A minibinder against a Bacteroidales carboxypeptidase regulatory-like domain-containing protein

The covered surface of this Bacteroidales carboxypeptidase regulatory-like domain-containing protein runs from a hydrophobic N-terminal helix across aromatic-rich loops to the edges of several strands. The binder has 68 residues and three helices. Every structure here, and every gain, loss or neutral effect, is a computational estimate rather than a measurement.

Target sequence: MKTSKLFTAFLAILGFQTQSCTEVEEAPDEYGCPYTTFKTNGTVQDENGNKIKGAEVNVNINVIIEREDSTGATHNDTIGQFNKASVSDKKGNYEVAMRGDGYGKFYYEVITNKDGYEPDTIRKEVQSKDLEHLKEGTWGTILKNKIDIVLKKK

Starting binder: NFLDKMSKKELRNYLRYNIEKIYKRAKELGLNLSKEQVIELFEMAVKHPKIPEKSKYLYRHIIKELKQ

Predicted structure:
């Protein structure tokens, strides 16, 4: 394969659209770079197992790195934060999907509200390797996290 | 830039993870690229006038990781 054809194929692998061996179409600044789609899903139900429609599920995700200071002690730094909400359906199902950047470790905070119920907060630290991974093109990774929610009546 | 916020260890892991995505995708398209070919191709991409600077910044890091 000629070098110019190989380079065109390589640009396509990187996610660029090409019209010829050397031609690259104009792309947004983030093209050719990794991205993560965080998908959080689950059910919302009461303490008796009845599904709850209309609960607002707010998902906040912090991207965490572990740093070592000059003394050798480790601590977690937040290097990204993503937040989005959705509403549970008649079967009590919810899904929150948001585009971001991330790799390694994440801190999830899920706050759920429904009139007549006490607000619920779930806090969970997860490693990327322990989540379900789905591919989207070369660079996209969908990280799925299942979080089921139980609300207590006021 | 997200890369600038990472520790040295985390950056290396992130780069290796993304390098594996490139090899996997190339294999899916019937291309068996050597490490040397991938380095050359990224070096060409870094010089390409229409590739965004954010992407070139990542590619320069990948080149460094592959050459280690």
């Amino acid at each position: 394969m000629k070098t110019s054809k190989l380079f065109t194929a390589f640009l396509a692998i990187l996610g660029f659209q090409t019209q010829s061996c050397t031609e690259v179409e104009e792309a947004p600044d983030e093209y050719g770079c990794p991205y993560t789609t965080f998908k959080t899903n689950g059910t919302v139900q009461d303490e008796n197992g009845n599904k709850i429609k209309g609960a607002e599920v707010n998902v906040n995700i912090n991207v965490i790195i572990e740093r070592e200071d000059s003394t050798g002690a480790t601590h977690n730094d937040t290097i990204g934060q993503f937040n989005k909400a959705s509403v549970s359906d008649k079967k009590g199902n919810y899904e929150v999907a948001m585009r971001g950047d991330g790799y390694g470790k994440f801190y999830y905070e899920v706050i759920t509200n429904k009139d007549g119920y006490e607000p619920d907060t779930i806090r969970k630290e997860v490693q990327s390797k322990d989540l379900e991974h789905l591919k989207e093109g070369t660079w996209g990774t969908i990280l799925k996290n299942k979080i089921d929610i139980v609300l207590k009546k006021k | 830039n997200f890369l600038d916020k990472m520790s040295k260890k985390e950056l290396r892991n992130y780069l290796r993870y993304n390098i594996e995505k490139i090899y996997k995708r190339a294999k899916e398209l019937g291309l068996n690229l050597s490490k040397e070919q991938v380095i050359e191709l990224f070096e060409m991409a870094v010089k390409h006038p229409k590739i965004p600077e954010k992407s070139k910044y990542l590619y320069r890091h990948i080149i460094k990781e592959l050459k280690q």

Mutations are always in the binder and are made on the running best, initially the starting design. Target residues are labelled as such.

Candidate 1 is p.Phe2Ser+p.Lys5Phe+p.Ala26Arg. Phe2 rests on target Ile79, Asp101 and Gly102, Lys5 meets target Ile79 and makes a backbone hydrogen bond to target Arg67, and Ala26 grazes target Ile13. The variant looks like a worse binder than the running best in the model. No reliable pose emerges; losing the Phe2 ring is one possible cause.

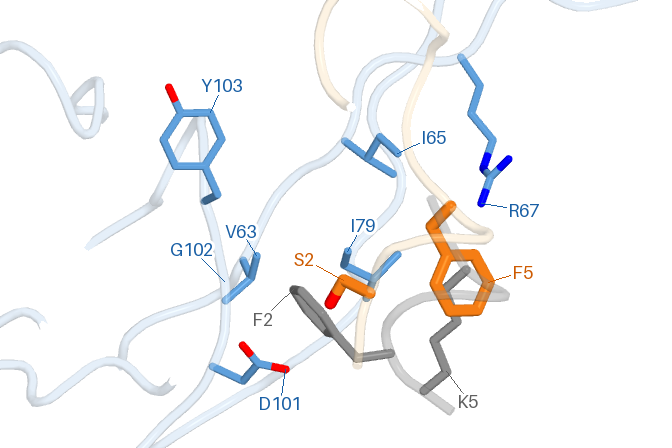
p.Lys5Phe and p.Phe2Ser near target Arg67, Ile79 and Asp101, with old side chains gray, new ones orange and target residues blue. These views use one predicted model apiece and draw its polar contacts as dashes; only those that persist from model to model count as bonds in the text.

Candidate 2 is p.Phe2Ala+p.Lys24Trp. It replaces the same ring and a first-helix lysine with no stable target contact. The pair is predicted to be unfavorable for binding. The pose is again uncertain. Both candidates shrink residue 2, hinting that bulk matters there, though neither isolates it.

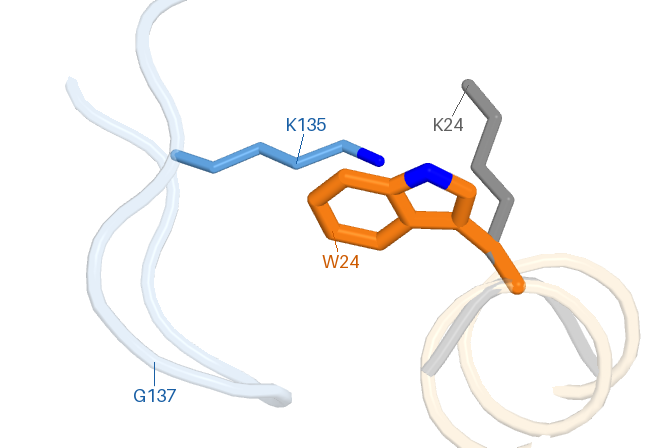
p.Lys24Trp, overlaid on the earlier pose, with target Lys135 and Gly137.

Candidate 3 is p.Glu10Arg+p.Ile22Leu+p.Val38Ala. In the first helix, Glu10 lies against target Ile65 and Ile22 against target Ile13 and Trp139; Val38 brushes target Phe10. Modelled recognition of the target is poorer. Without a dependable pose, the charge reversal cannot be separated from the altered hydrophobic shapes.

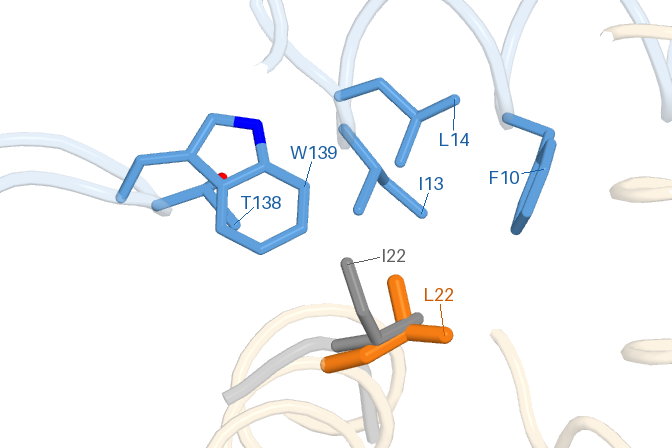
p.Ile22Leu, overlaid on the earlier pose, with target Phe10, Ile13 and Trp139.

Candidate 4 is p.Glu10Asp+p.Asn13Pro+p.Ser55Arg. Glu10 touches target Ile65, Asn13 skims target Tyr103, and third-helix Ser55 hydrogen-bonds to the backbone of target Tyr31. The predicted binding outlook is likely negative. The binder finds no convincing placement. Proline may disrupt the first helix, and arginine may crowd the target loop.

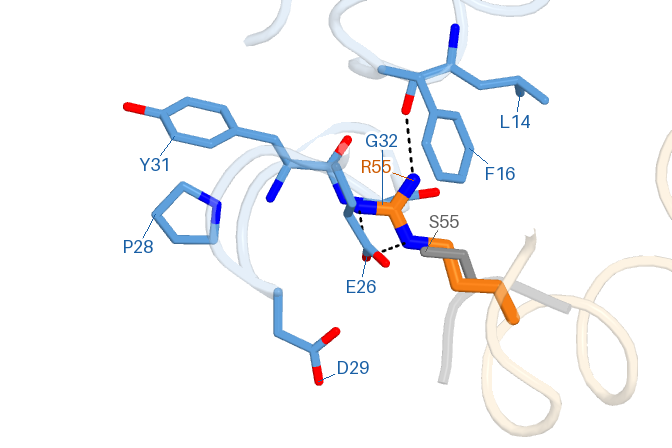
p.Ser55Arg with target Asp29, Tyr31 and Gly32.

Candidate 5 is p.Tyr17Trp+p.Leu41Asn+p.Leu58Phe, one mutation per helix. Tyr17 contacts target Tyr103 and hydrogen-bonds to target Thr141, Leu41 lies on target Leu6, Phe7 and Phe10, and Leu58 on target Cys33 and Pro34. The binder is expected to bind more tightly, and this becomes the running best. Phe58 additionally reaches target Trp139, Asn41 keeps leucine's partners, and Trp17 only grazes target Thr141. Binder Lys54 gains a salt bridge to target Asp101. The added aromatic packing plausibly helps, but credit belongs to the set.

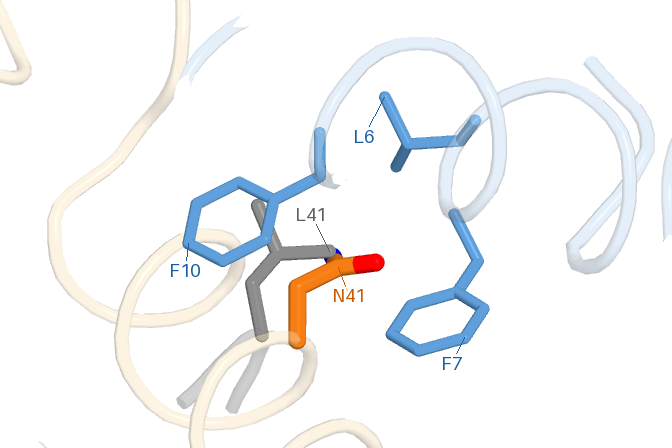
p.Leu41Asn with target Leu6, Phe7 and Phe10.

Candidate 6 is p.Asn18Thr+p.Asn41Phe+p.Met44Leu. Asn18 touches target Pro34 and Trp139, Asn41 the target's N-terminal helix, and Met44 target Thr3 and Phe7. The prediction suggests a worse binder than the running best. Thr18 loses target Pro34, Leu44 loses target Thr3, and Phe41 gains no partner. Shorter reach at 18 and 44 may be the cost.

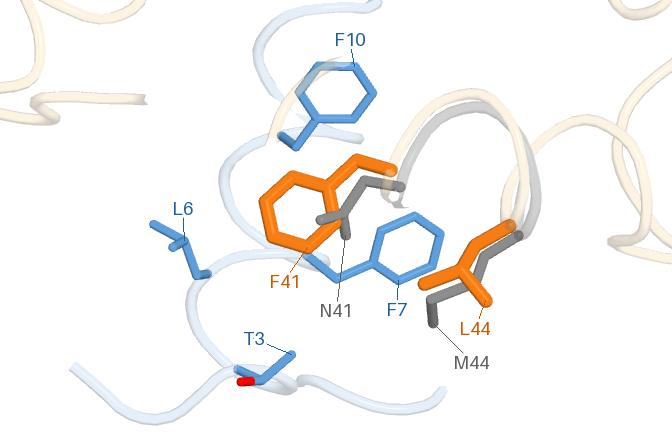
p.Asn41Phe and p.Met44Leu with target Thr3, Leu6, Phe7 and Phe10.

Candidate 7 is p.Phe42Leu+p.His48Phe+p.Ser55Ala. Phe42 sits on target Phe10 and Leu14, loop residue His48 on target Phe7 and Val24, and Ser55 bonds to the target Tyr31 backbone. The set is computed to be neutral for binding and is not kept. Leu42 retains both partners, Phe48 trades target Val24 for Leu11, and Ala55 nestles against target Gly32. New packing may offset the lost hydrogen bond.

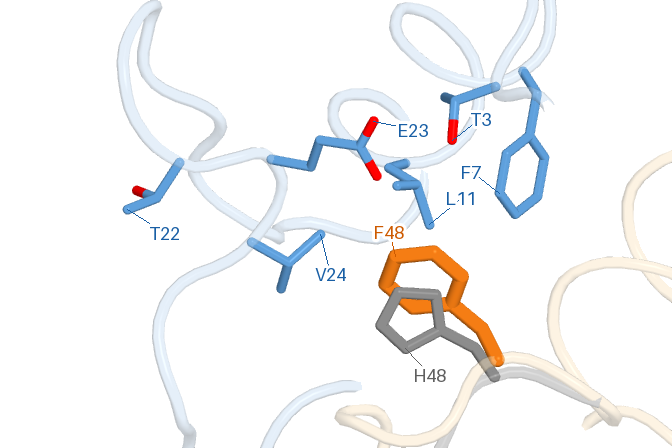
p.His48Phe with target Phe7, Leu11 and Val24.

Candidate 8 is p.Phe2Leu+p.Lys54Arg. Phe2 covers target Ile79 and Asp101 through Tyr103, while Lys54 touches target Cys33 and pairs with target Asp101. Predicted recognition is intact, and the running best stays. Leu2 holds target Ile79 and Asp101, and Arg54 lacks the salt bridge. Leucine apparently offers enough bulk, and the ion pair seems dispensable.

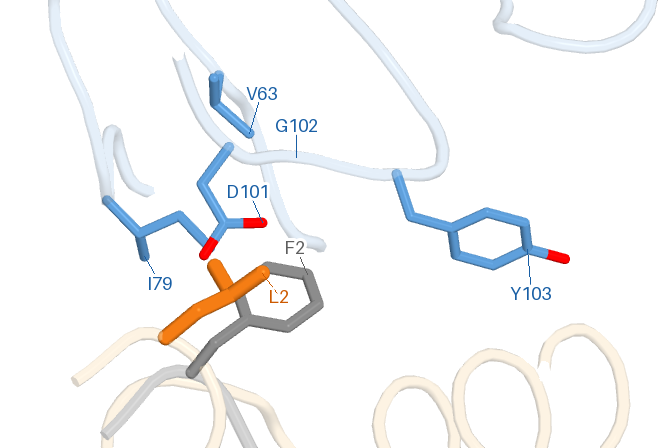
p.Phe2Leu with target Ile79, Asp101, Gly102 and Tyr103.

Candidate 9 is p.Lys21Leu+p.Ala45Ile+p.Ser55Arg. Lys21 lightly touches target Thr138, Trp139 and Thr141, Ala45 faces target Phe7, and Ser55 bonds to target Tyr31. The computed outlook is strongly negative. No trustworthy pose forms. Larger side chains at 45 and 55 may not fit, in keeping with the earlier Arg55 candidate.

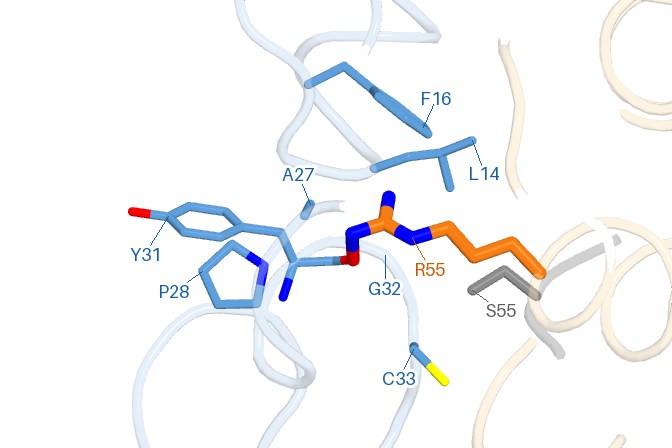
p.Ser55Arg with target Pro28, Tyr31, Gly32 and Cys33.

Candidate 10 is p.Leu31Phe+p.Phe42Met+p.Pro52Asp. Leu31 grazes target Ala9 and Ile13, Phe42 covers target Phe10 and Leu14, and loop residue Pro52 meets target Phe16 and Asp29. The binder is expected to bind about as tightly, so nothing is carried forward. Phe31 settles on target Ala9, Met42 keeps only target Phe10, and Asp52 makes little contact. Small gains and losses may cancel.

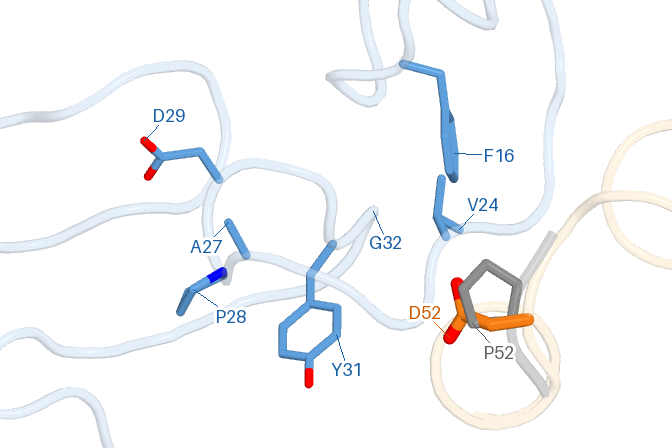
p.Pro52Asp with target Phe16, Asp29 and Gly32.

Candidate 11 is p.Leu29Ile+p.Tyr59Phe. Leu29 leans on target Ile13; Tyr59 lies on target Leu14 and Gly32 and hydrogen-bonds to the latter's backbone. The variant looks like a far worse binder in the model. Its placement is unresolved. Phenylalanine lacks the bonding hydroxyl, and beta-branched isoleucine suits helices less well, so either could contribute.

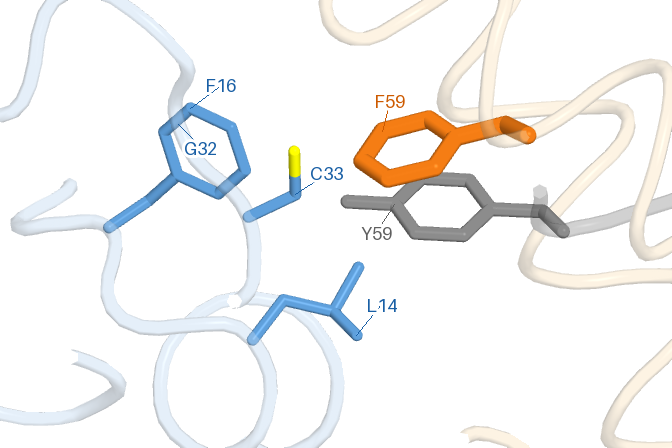
p.Tyr59Phe with target Leu14, Phe16 and Gly32.

Candidate 12 is p.Lys24Leu+p.Phe42Leu+p.Ser55Ala. Lys24 has no lasting target contact, Phe42 covers target Phe10 and Leu14, and Ser55 bonds to target Tyr31. The set is predicted to be favorable for binding and becomes the running best. Leu42 and Ala55 pack as in candidate 7, and binder Arg25 gains target Trp139 and a hydrogen bond to the target Thr138 backbone. Leu24 stays off the target, though it might steady the helix. Candidate 7 also changed His48, so the comparison does not isolate Leu24.

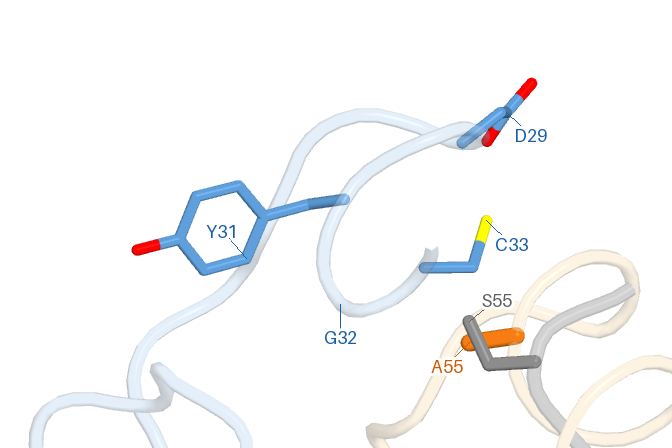
p.Ser55Ala with target Tyr31, Gly32 and Cys33.

Candidate 13 is p.Ile22Val+p.Pro52Val. Ile22 now touches target Phe10 and Trp139, and Pro52 target Phe16 and Asp29. Modelled recognition is much poorer. No credible pose remains. Since a candidate with Asp52 was tolerated and one with Leu22 was not, suspicion falls on losing isoleucine's particular shape.

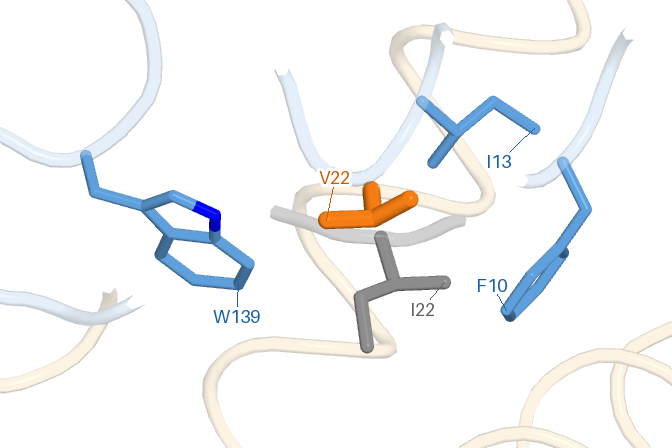
p.Ile22Val, overlaid on the earlier pose, with target Phe10, Ile13 and Trp139.

Candidate 14 is p.Ala26Leu+p.Tyr59Trp. Ala26 skims target Ile13, and Tyr59 holds target Leu14 and Gly32. The predicted outlook is strongly negative. Yet Trp59 preserves the packing and hydrogen bond, and Leu26 reaches target Phe10 and Ile13. These contacts do not explain the drop. Extra bulk may shift the binder, whose Tyr14 loses target Pro34 while its Arg25 nears the like-charged target Lys135.

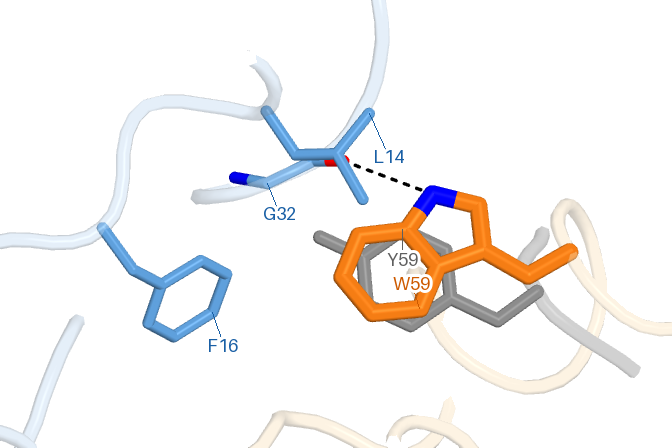
p.Tyr59Trp with target Leu14, Phe16 and Gly32.

Candidate 15 is p.Leu31Asn+p.Asn41Ala+p.Leu42Val. All face the target's N-terminal helix: Leu31 loosely, Asn41 at target Leu6, Phe7 and Phe10, and Leu42 at target Phe10 and Leu14. The binder is expected to bind far less tightly. Asn31 remains marginal, Ala41 keeps only target Phe10, and Val42 loses steady contact. The shorter side chains probably leave this hydrophobic face poorly covered.

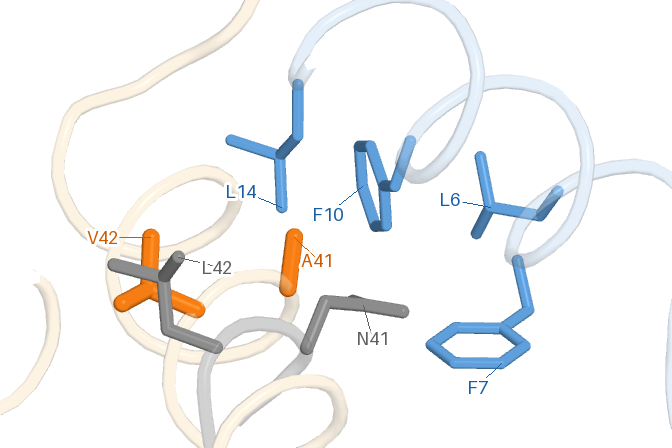
p.Asn41Ala and p.Leu42Val with target Leu6, Phe7, Phe10 and Leu14.

Candidate 16 is p.Asn13Ser+p.Asn41Glu. Asn13 brushes target Tyr103, and Asn41 lies on target Leu6, Phe7 and Phe10. The modelled variant looks like neither a better nor a worse binder and is set aside. Ser13 sits against target Tyr103, while Glu41 keeps asparagine's partners and adds a hydrogen bond to the target Phe7 backbone. Position 41 seems to accept polar side chains of moderate size.

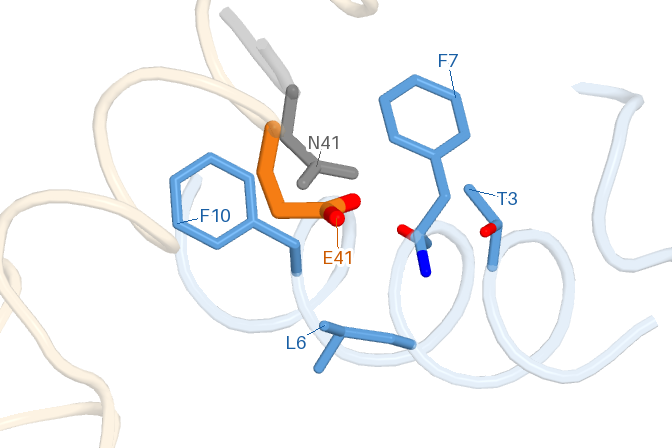
p.Asn41Glu with target Leu6, Phe7 and Phe10.

Candidate 17 is p.Lys5Tyr+p.Glu10Asp. Lys5 touches target Ile79 and makes a backbone hydrogen bond to target Arg67; Glu10 touches target Ile65. The pair is computed to be favorable for binding and becomes the running best. Tyr5 spans target Ile65 and Ile79, Asp10 moves to target Gly104, and binder Trp17 gains target His133 and Lys135 plus a hydrogen bond to target Thr141. A ring plausibly suits the two isoleucines better than charged side chains do. Phe5 and Asp10 each appeared in earlier losing sets, perhaps undone by their companions.

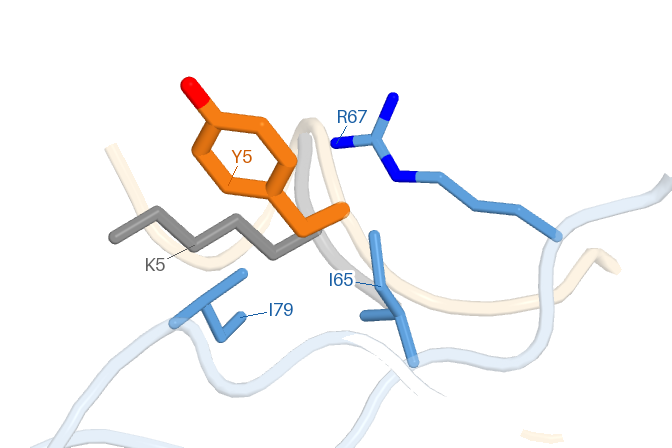
p.Lys5Tyr, with the old binder overlaid on the new pose, beside target Ile65, Arg67 and Ile79.

Candidate 18 is p.Leu29Ala+p.Met44Leu+p.Phe58Met. Leu29 touches target Ile13, Met44 target Phe7, and Phe58 target Pro34 and Trp139. Predicted recognition is much poorer. Leu44 keeps its partner, but Ala29 loses contact and Met58 no longer reaches target Trp139. Binder Ile22 and Lys21 also release target Ile13 and Trp139, respectively, suggesting that uncovering these two residues is costly.

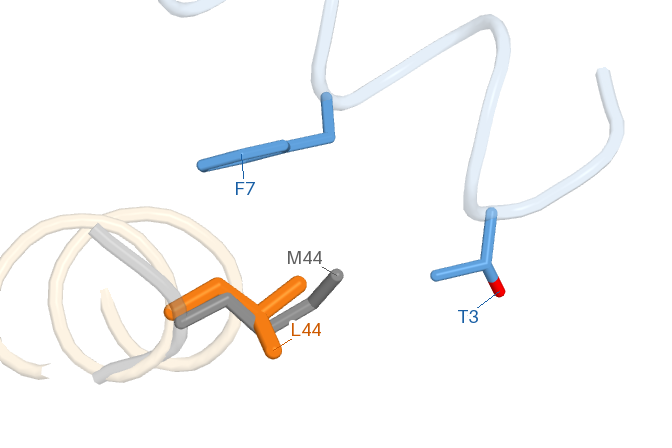
p.Met44Leu with target Thr3 and Phe7.

The overall best is candidate 17, predicted to bind far better than the start, with a confidently modelled interface. It carries p.Lys5Tyr+p.Glu10Asp+p.Tyr17Trp+p.Lys24Leu+p.Leu41Asn+p.Phe42Leu+p.Ser55Ala+p.Leu58Phe.

Final binder: NFLDYMSKKDLRNYLRWNIEKIYLRAKELGLNLSKEQVIENLEMAVKHPKIPEKAKYFYRHIIKELKQ

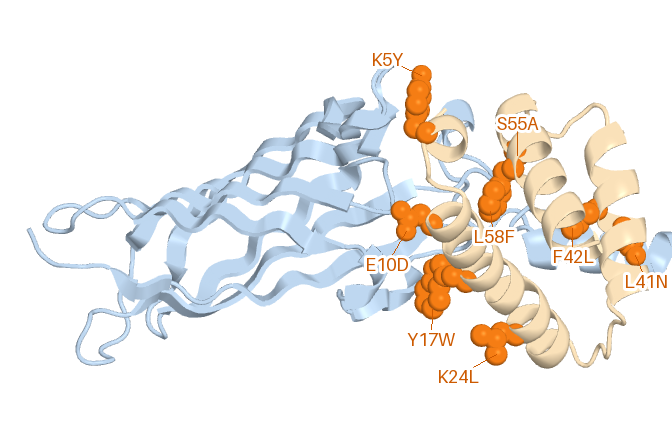
The final complex, with the target pale blue, the binder pale orange and side chains that differ from the start as orange spheres.

For this target, the predictions favor broad hydrophobic coverage of its Phe7, Phe10, Ile13 and Leu14, supplied by binder Ile22, Leu29, Leu42, Met44 and Tyr59, with a medium-sized polar residue accepted at 41. They favor aromatics at 58 against target Pro34 and Trp139, at 17 beside target His133 and Thr141, and at 5 over target Ile65 and Ile79. Binder Lys21 and Arg25 add hydrogen bonds around target Thr138 to Thr141. Position 2 appears to need a sizeable hydrophobic residue, and 45 and 55 small ones. The predictions disfavor proline within the first helix, arginine at 55, replacing Ile22 or Tyr59, and trimming the side chains that cover the target's N-terminal helix. Every mutation was tried in combination, so each single-position preference remains an inference.